Client: How does a small helical protein grip a site where aromatic and greasy side chains lie among charged and polar ones? That is the problem posed by the strands and loops of this DUF3168 domain-containing protein from Bacillota.

The target sequence is: MYDINLELRDILKQIDGVNVCFAYPDNFNKLPAIAYYTLTDKGSMSYDNTVVTNDTTVQIDIYADYPQTCFELSERVYKLLTDNEYYHEMTMDVPNPDDKSIKHKTMRFTKVVERND

The starting minibinder is: QEEREFQDLMRQAREEFRQVVEQSEDSPDGLSAASLRRFANTQARIYLAQYAGFSEEFLERFRRKWAELLQ

Structure prediction before any mutation:
Amino acid sequence: MYDINLELRDILKQIDGVNVCFAYPDNFNKLPAIAYYTLTDKGSMSYDNTVVTNDTTVQIDIYADYPQTCFELSERVYKLLTDNEYYHEMTMDVPNPDDKSIKHKTMRFTKVVERND
Amino acid sequence: QEEREFQDLMRQAREEFRQVVEQSEDSPDGLSAASLRRFANTQARIYLAQYAGFSEEFLERFRRKWAELLQ
Repeated sequence: MYDINLELRDILKQIDGVNVCFAYPDNFNKLPAIAYYTLTDKGSMSYDNTVVTNDTTVQIDIYADYPQTCFELSERVYKLLTDNEYYHEMTMDVPNPDDKSIKHKTMRFTKVVERND
Repeated sequence: QEEREFQDLMRQAREEFRQVVEQSEDSPDGLSAASLRRFANTQARIYLAQYAGFSEEFLERFRRKWAELLQ
């Protein structure tokens, strides 16, 4: 069974010096941090009549003390994911009004996953 | 029309949250209930940033409805 969350973890752990975690960092004392999670689009390609596929959206959240760190990490994430057949959808700065010392950049990618089982 | 966009946003946001809860329950690396709440608050900030060009009424309504969802 293809597990995109495990693939994401393995890819993101190639980045040195970051705390990689599922969905939300459990400790903001270990910045920079990169969180990942996935969403499956159930409106897959039934109209292709020969192949059933799912579009999986992945979200990557980067947290750091400085905006430049978020930018540099986002470029690393972009390259690593696009090298692994993920297609970039958006990157956006996310304000944190409750703690302006935490810089947050969010990214979304799409990967087409075929049903093998 | 902002009302249609609001209803689409809420539908999407509920489904995305439901899927993350499901992933967390199915994973040994899943989040505690407290961390899921913090994740949900972070998702709200992302949606609010995504829709920053919409009216303040739209954004405040989303904040209110999202808080109700988390109860």

Consultant: It needs to cover the nonpolar patches while giving nearby polar groups suitable partners. The structures here are modeled, so every effect on binding is a prediction, not a measurement. The binder's first helix lies against target Y37 through T40, its loop reaches target R9 and F22, and its second helix runs from target Y24 toward M92 and V94. Each candidate is compared with the best design so far, called the template.

Client: What happens with L31F in the loop and I46T in the second helix?

Consultant: The candidate ranks lower. F31 extends the loop's contact from target F22 to A23 and Y24, but T46 only grazes target V94, H104 and T106, where isoleucine sits snugly. The smaller, more polar threonine probably costs more than the ring adds, though the swaps are not separated.

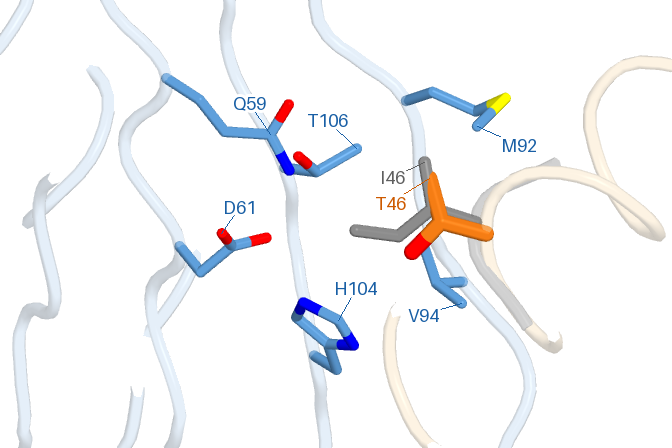
I46T near target V94, H104 and T106, with the old side chain gray, the new one orange and target residues blue. Each close-up shows one of several predicted models, with close polar atoms joined by dashes; some don't hold up in repeat predictions, and the text doesn't count them.

Client: And S35G with R38G, both in the second helix?

Consultant: This pair is predicted to bind better and becomes the template. Binder R38 gives up its packing against target Y24, and both glycines, like the old S35, merely brush that ring. Binder L31 now settles against it instead. Removing side chains may let the loop approach more closely, but neither swap can take the credit alone.

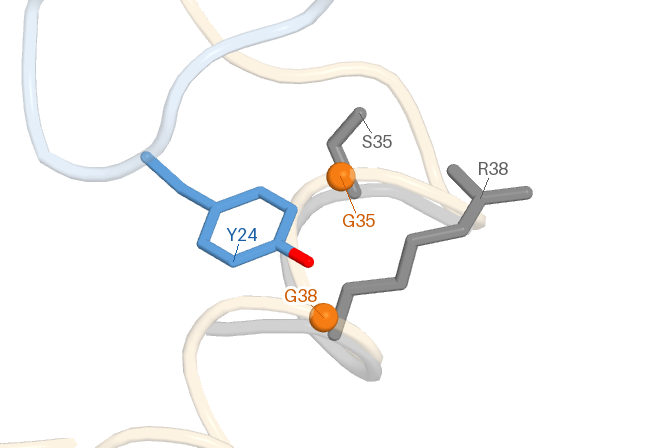
S35G and R38G beside target Y24.

Client: What about T42S and Q43E, further along that helix?

Consultant: The calculation favors them, and both join the glycines in the template. S42 keeps threonine's contact with target Y24 and adds a hydrogen bond to target Y63. E43 retains glutamine's packing on target Y37 and its hydrogen bonds to Y37 and Q59. This polar network seems to outweigh placing a negative charge near target D61.

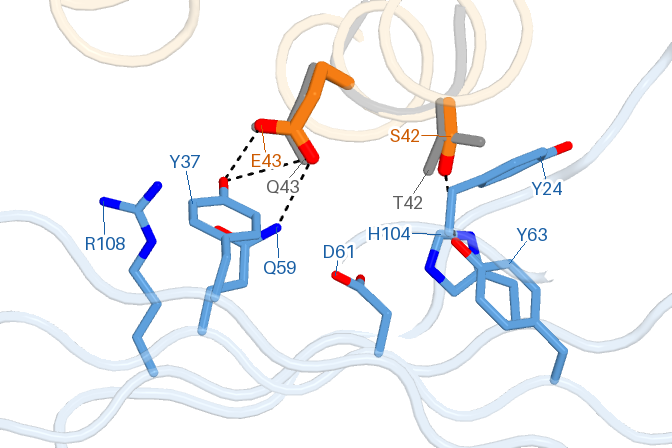
T42S and Q43E among target Y24, Y37, Q59, D61 and Y63.

Client: How do G35I and Q50M, toward opposite ends of the second helix, fare?

Consultant: They rank far lower. In the template, G35 skims target Y24 and Q50 rests on target M92. The candidate has no reliable placement, so its contacts cannot be read. A branched isoleucine crowding Y24 is one possible cause.

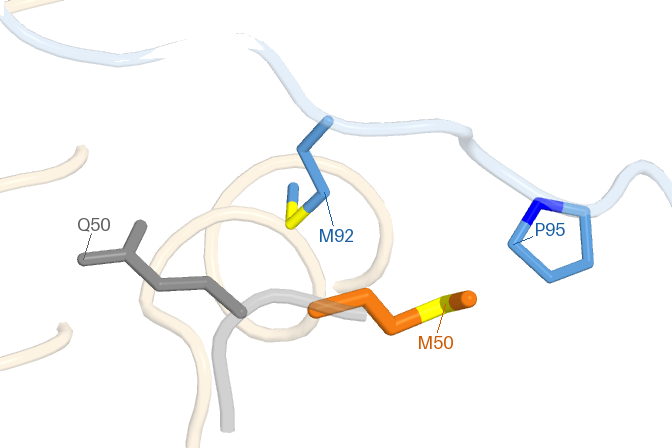
Q50M near target M92 and P95, overlaid on the template's pose.

Client: Suppose the middle of that helix takes F39E and E43K.

Consultant: Predicted binding is worse. Binder F39 covers target A23, Y24 and Y37, whereas glutamate packs only against Y24 and hydrogen bonds to Y37. K43 keeps a bond to Y37, loses the one to target Q59, and brings positive charge near target R108. Both reduced packing and repulsion could contribute.

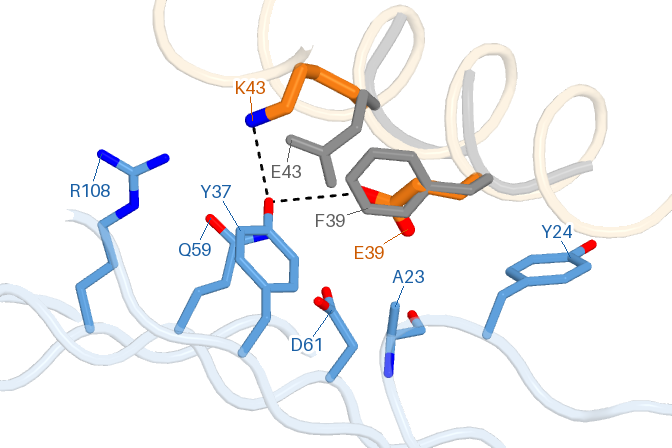
F39E and E43K with target A23, Y24, Y37, Q59 and R108.

Client: What of S27L in the loop, together with I46V?

Consultant: That combination is strongly disfavored. L27 reaches target F22, where serine has no lasting contact. However, V46 holds target V94 and T106 without reaching H104, and binder L31 leaves target Y24. As with threonine, a shorter side chain at 46 appears to underfill this patch.

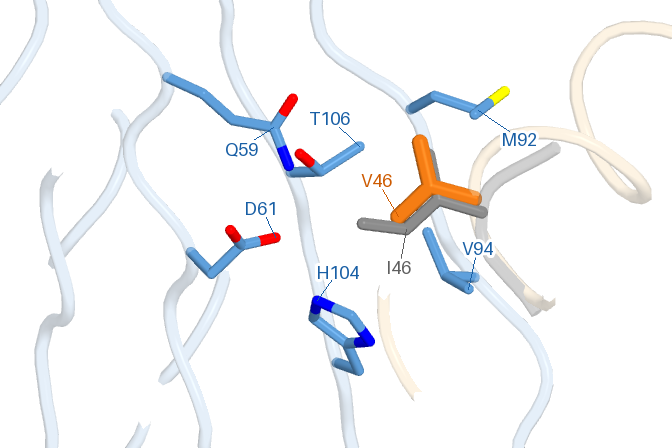
I46V beside target V94, H104 and T106.

Client: And E16S in the first helix, with Q50M?

Consultant: It ranks below the template. Binder E16 lies on target L39 and forms a salt bridge with target R108; serine trades both for a hydrogen bond to the backbone of target T40. Binder Q19 and V20 lose contacts while Q12 and E15 gain them, suggesting that the helix shifts. M50 spreads from target M92 to M90 and R108, apparently without compensating.

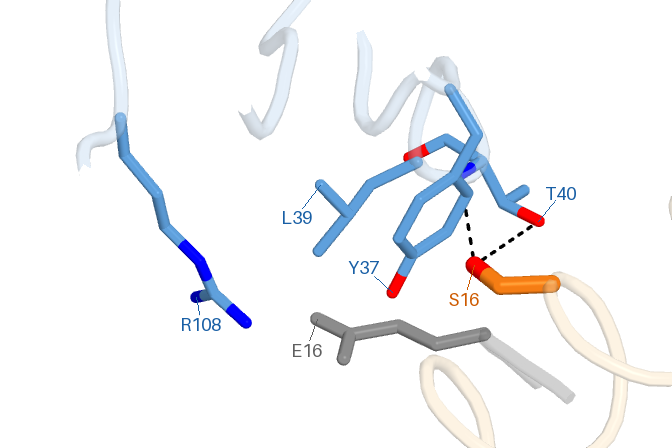
E16S near target L39, T40 and R108.

Client: What does G35I do alongside R45N in the second helix?

Consultant: The candidate is predicted to bind much worse. Template R45 leans on target N96, and the shorter asparagine might not reach it, but the model finds no dependable arrangement. The earlier candidate with I35 behaves the same way, which points to limited room near target Y24 without proving it.

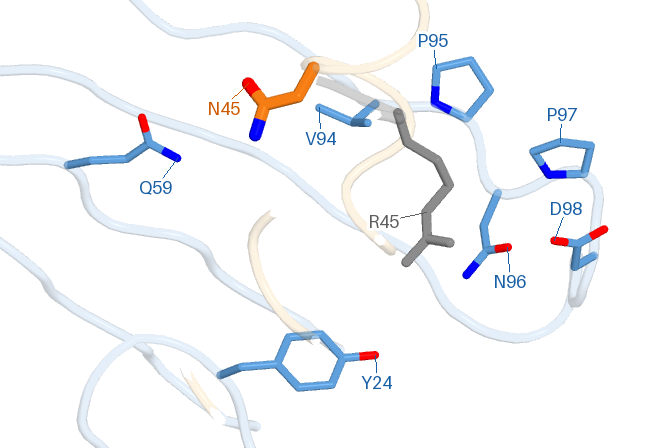
R45N superimposed on the template's pose, near target V94 through D98.

Client: How about R18Q in the first helix with G38I?

Consultant: The calculation strongly disfavors it. Glutamine should remove the repulsion between binder R18 and target K42, while isoleucine adds bulk where G38 grazes target Y24. That bulk may obstruct the fit, although the complex is too uncertain to show it.

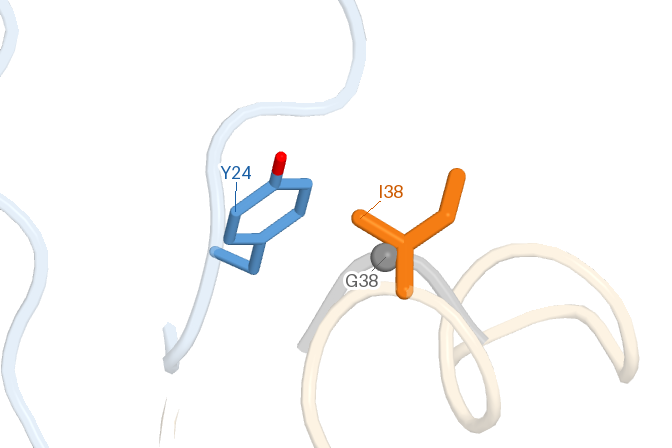
G38I beside target Y24, laid onto the template's pose.

Client: Where does D26R, late in the first helix, land with Q50M?

Consultant: It ranks about level, so the template stays. Neither residue at 26 makes steady contact, and methionine lies on target M92 as glutamine does. Binder S24 gains contact with target F22 to no evident benefit. Q50M thus looks tolerable, which shifts suspicion toward its earlier partners, G35I and E16S.

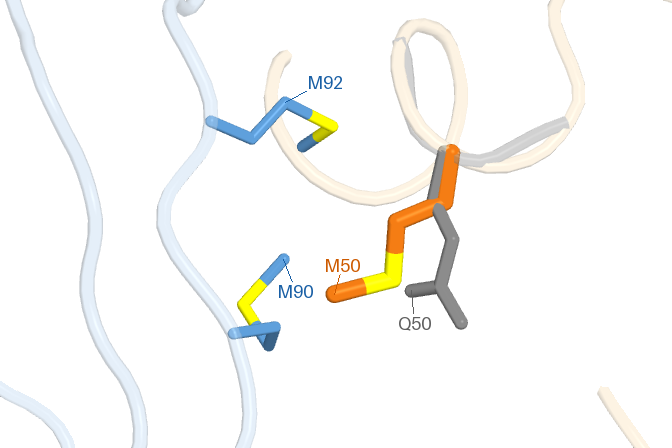
Q50M near target M90 and M92.

Client: What about E16D with S42V?

Consultant: The pair is disfavored. D16 stays on target L39 but loses the salt bridge to target R108. V42 keeps contact with target Y24 but has no hydroxyl for Y63, and neighboring binder E43 loses its hold on target Y37 and Q59. Valine may therefore unsettle the wider polar network.

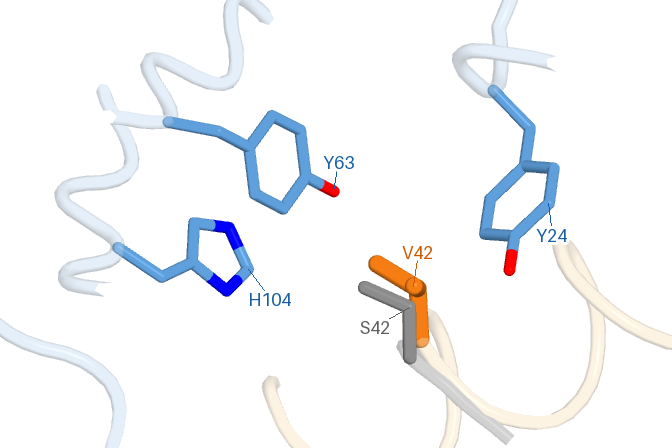
S42V among target Y24, Y63 and H104.

Client: And F39M with R45Y?

Consultant: They rank far below the template, and no credible binding geometry emerges. Methionine lacks the flat ring that binder F39 presents to target A23, Y24 and Y37. Tyrosine replaces a flexible, charged arginine beside target N96. Either change could be responsible.

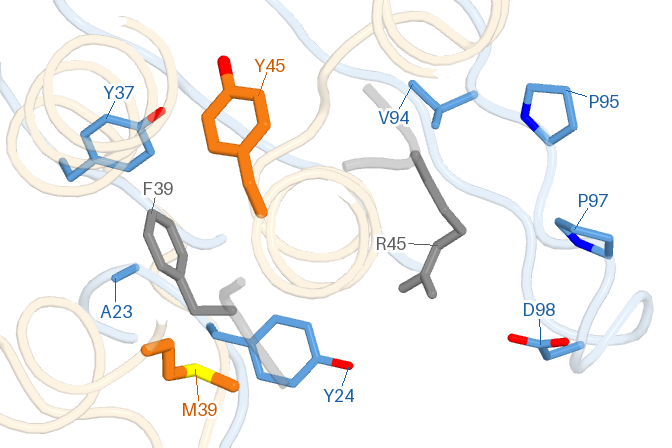
F39M and R45Y overlaid on the template's pose, with target Y24, Y37, P95 and P97.

Client: How does D29Q in the loop do with G38L?

Consultant: This also ranks far lower, with no trustworthy pose. Neutral glutamine cannot preserve the salt bridge from binder D29 to target R9, and leucine may disturb the fit around target Y24. Size alone is an incomplete explanation, since the starting design accommodates a long, flexible arginine at 38.

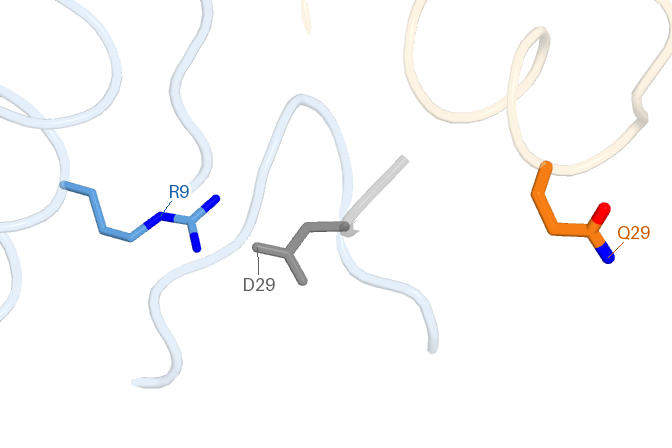
D29Q near target R9, overlaid on the template's pose.

Client: What comes of Q23N in the first helix and G38A?

Consultant: Binding is predicted to be much worse. Binder Q23 hydrogen bonds to target N5 and the backbone of target T38 while resting on F22. Asparagine, one carbon shorter, scarcely reaches any of them. A38 touches target Y24 as binder L31 loses it, so the methyl may displace the loop. A new salt bridge from binder E43 to target R108 does not rescue the pair.

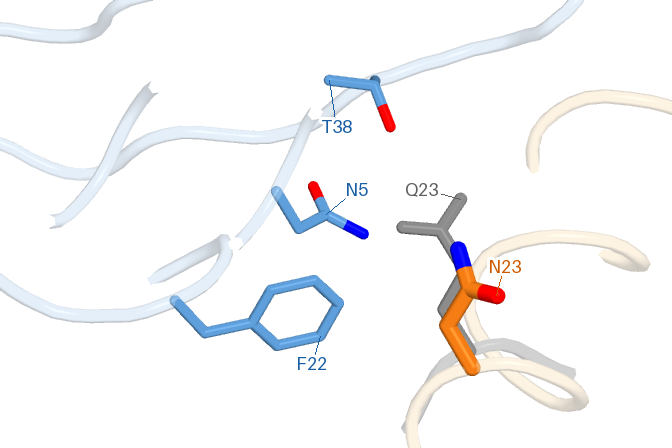
Q23N with target N5, F22 and T38.

Client: And S24G in the first helix with R45H?

Consultant: The ranking drops sharply. Glycine, like serine, only skims target F22. H45 keeps target N96 and adds P97 and a hydrogen bond to D98, yet binder E16 loses target L39 and R108, and binder L31 loses target Y24. The local gain may come at the expense of the overall seating.

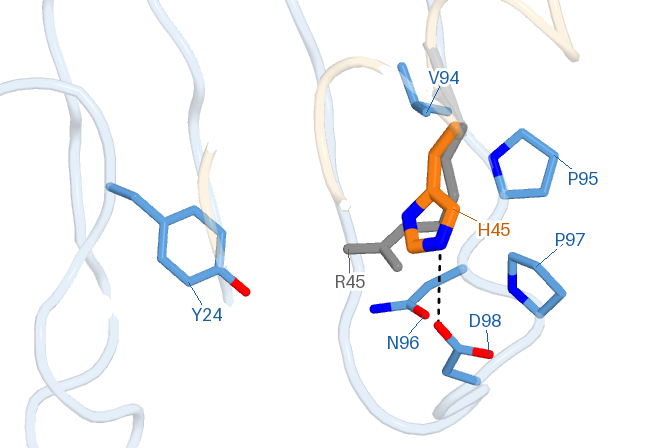
R45H beside target N96, P97 and D98.

Client: What if E16P accompanies E43R?

Consultant: The result is heavily disfavored. P16 touches target L39 but cannot pair with R108, and proline tends to distort helices, which may explain why binder Q19 and V20 lose contacts along target Y37 through T40. R43 rests on target Y37 without glutamate's hydrogen bonds. New contacts from binder V20 and Q50 do not make up the difference.

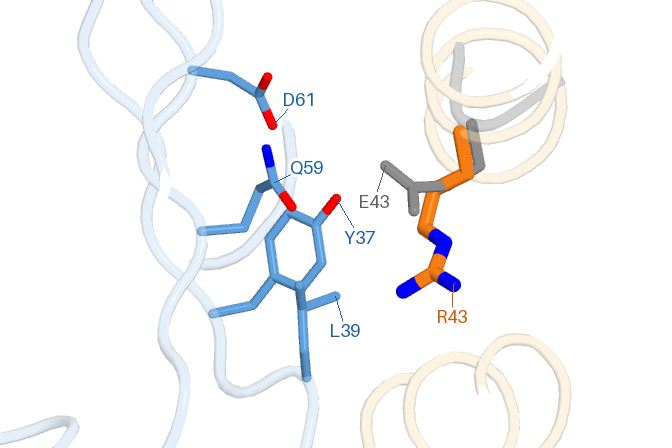
E43R among target Y37, L39, Q59 and D61.

Client: How about Q23L and F39L?

Consultant: They are predicted to bind far worse, leaving the binder's position unresolved. Leucine at 23 cannot reproduce glutamine's hydrogen bonds to target N5 and T38, and leucine at 39 offers no ring to target Y24 and Y37. Greasiness alone seems insufficient.

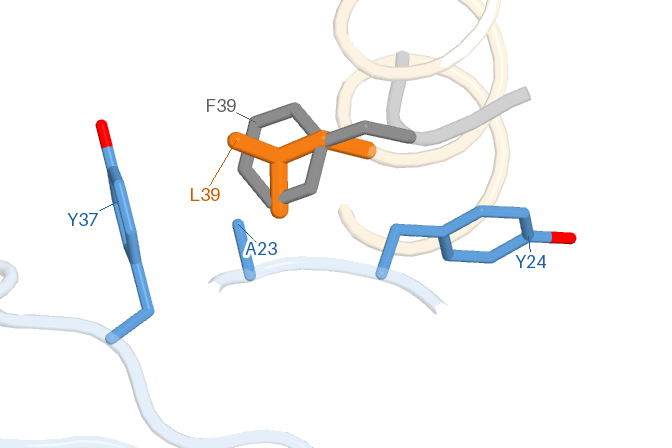
F39L laid onto the template's pose, near target A23, Y24 and Y37.

Client: And E16D with F39H?

Consultant: The ranking is essentially unchanged, and the template is kept. H39 preserves contact with target A23, Y24 and Y37, suggesting that a flat ring is what matters. D16 keeps target L39 but again loses R108, so that salt bridge looks dispensable here. Binder S24 also picks up target F22.

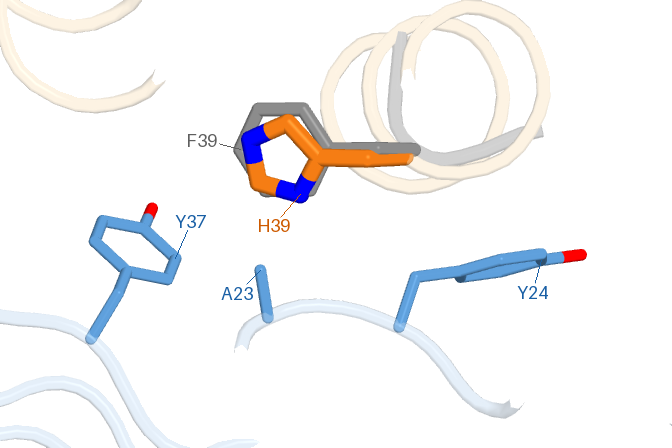
F39H with target A23, Y24 and Y37.

Client: What about S42I and A49V in the second helix?

Consultant: This candidate ranks much lower and has no convincing pose. Isoleucine removes the hydroxyl that bonds to target Y63, while valine enlarges a small residue resting on target M92. Lost bonding or crowding could explain it.

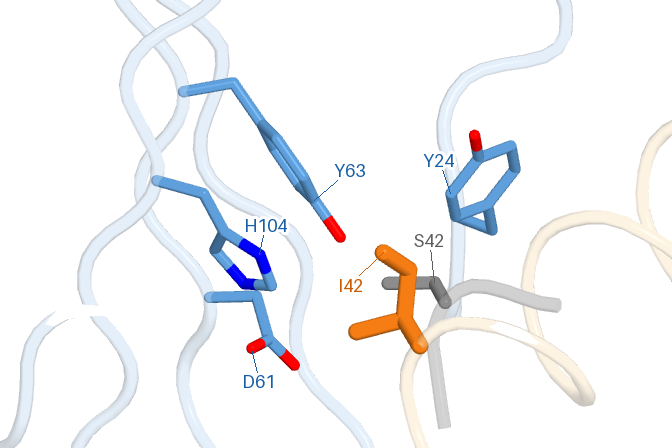
S42I superimposed on the template's pose, near target Y24, Y63 and H104.

Client: Which design comes out on top?

Consultant: The template carrying S35G, R38G, T42S and Q43E. It is predicted to bind far better than the start, with a confidently modeled interface.

Its sequence is: QEEREFQDLMRQAREEFRQVVEQSEDSPDGLSAAGLRGFANSEARIYLAQYAGFSEEFLERFRRKWAELLQ

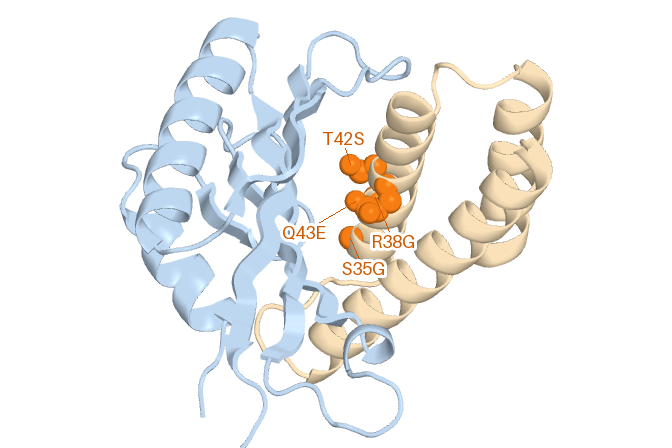
The final complex, with the target pale blue, the binder pale orange and side chains that differ from the start as orange spheres.

Client: So what does this target want from a binder?

Consultant: The swaps come in pairs, so individual preferences are inferences. Around target Y24, the predictions favor glycines at binder 35 and 38, packing from L31, and a flat ring at 39, either phenylalanine or histidine. They favor serine at 42 for target Y63, glutamate at 43 for target Y37 and Q59, and isoleucine at 46 to span target V94, H104 and T106. The best design also keeps the long reach of Q23, an acid at 16, D29 facing target R9, R45 against target N96, and a small A49.

The calculation disfavors candidates with aliphatic side chains at binder 35, 38 or 42, no ring at 39, positive charge at 43, shorter residues at 23 or 46, or proline at 16. Extra contacts at one spot tend not to help when established ones are lost elsewhere.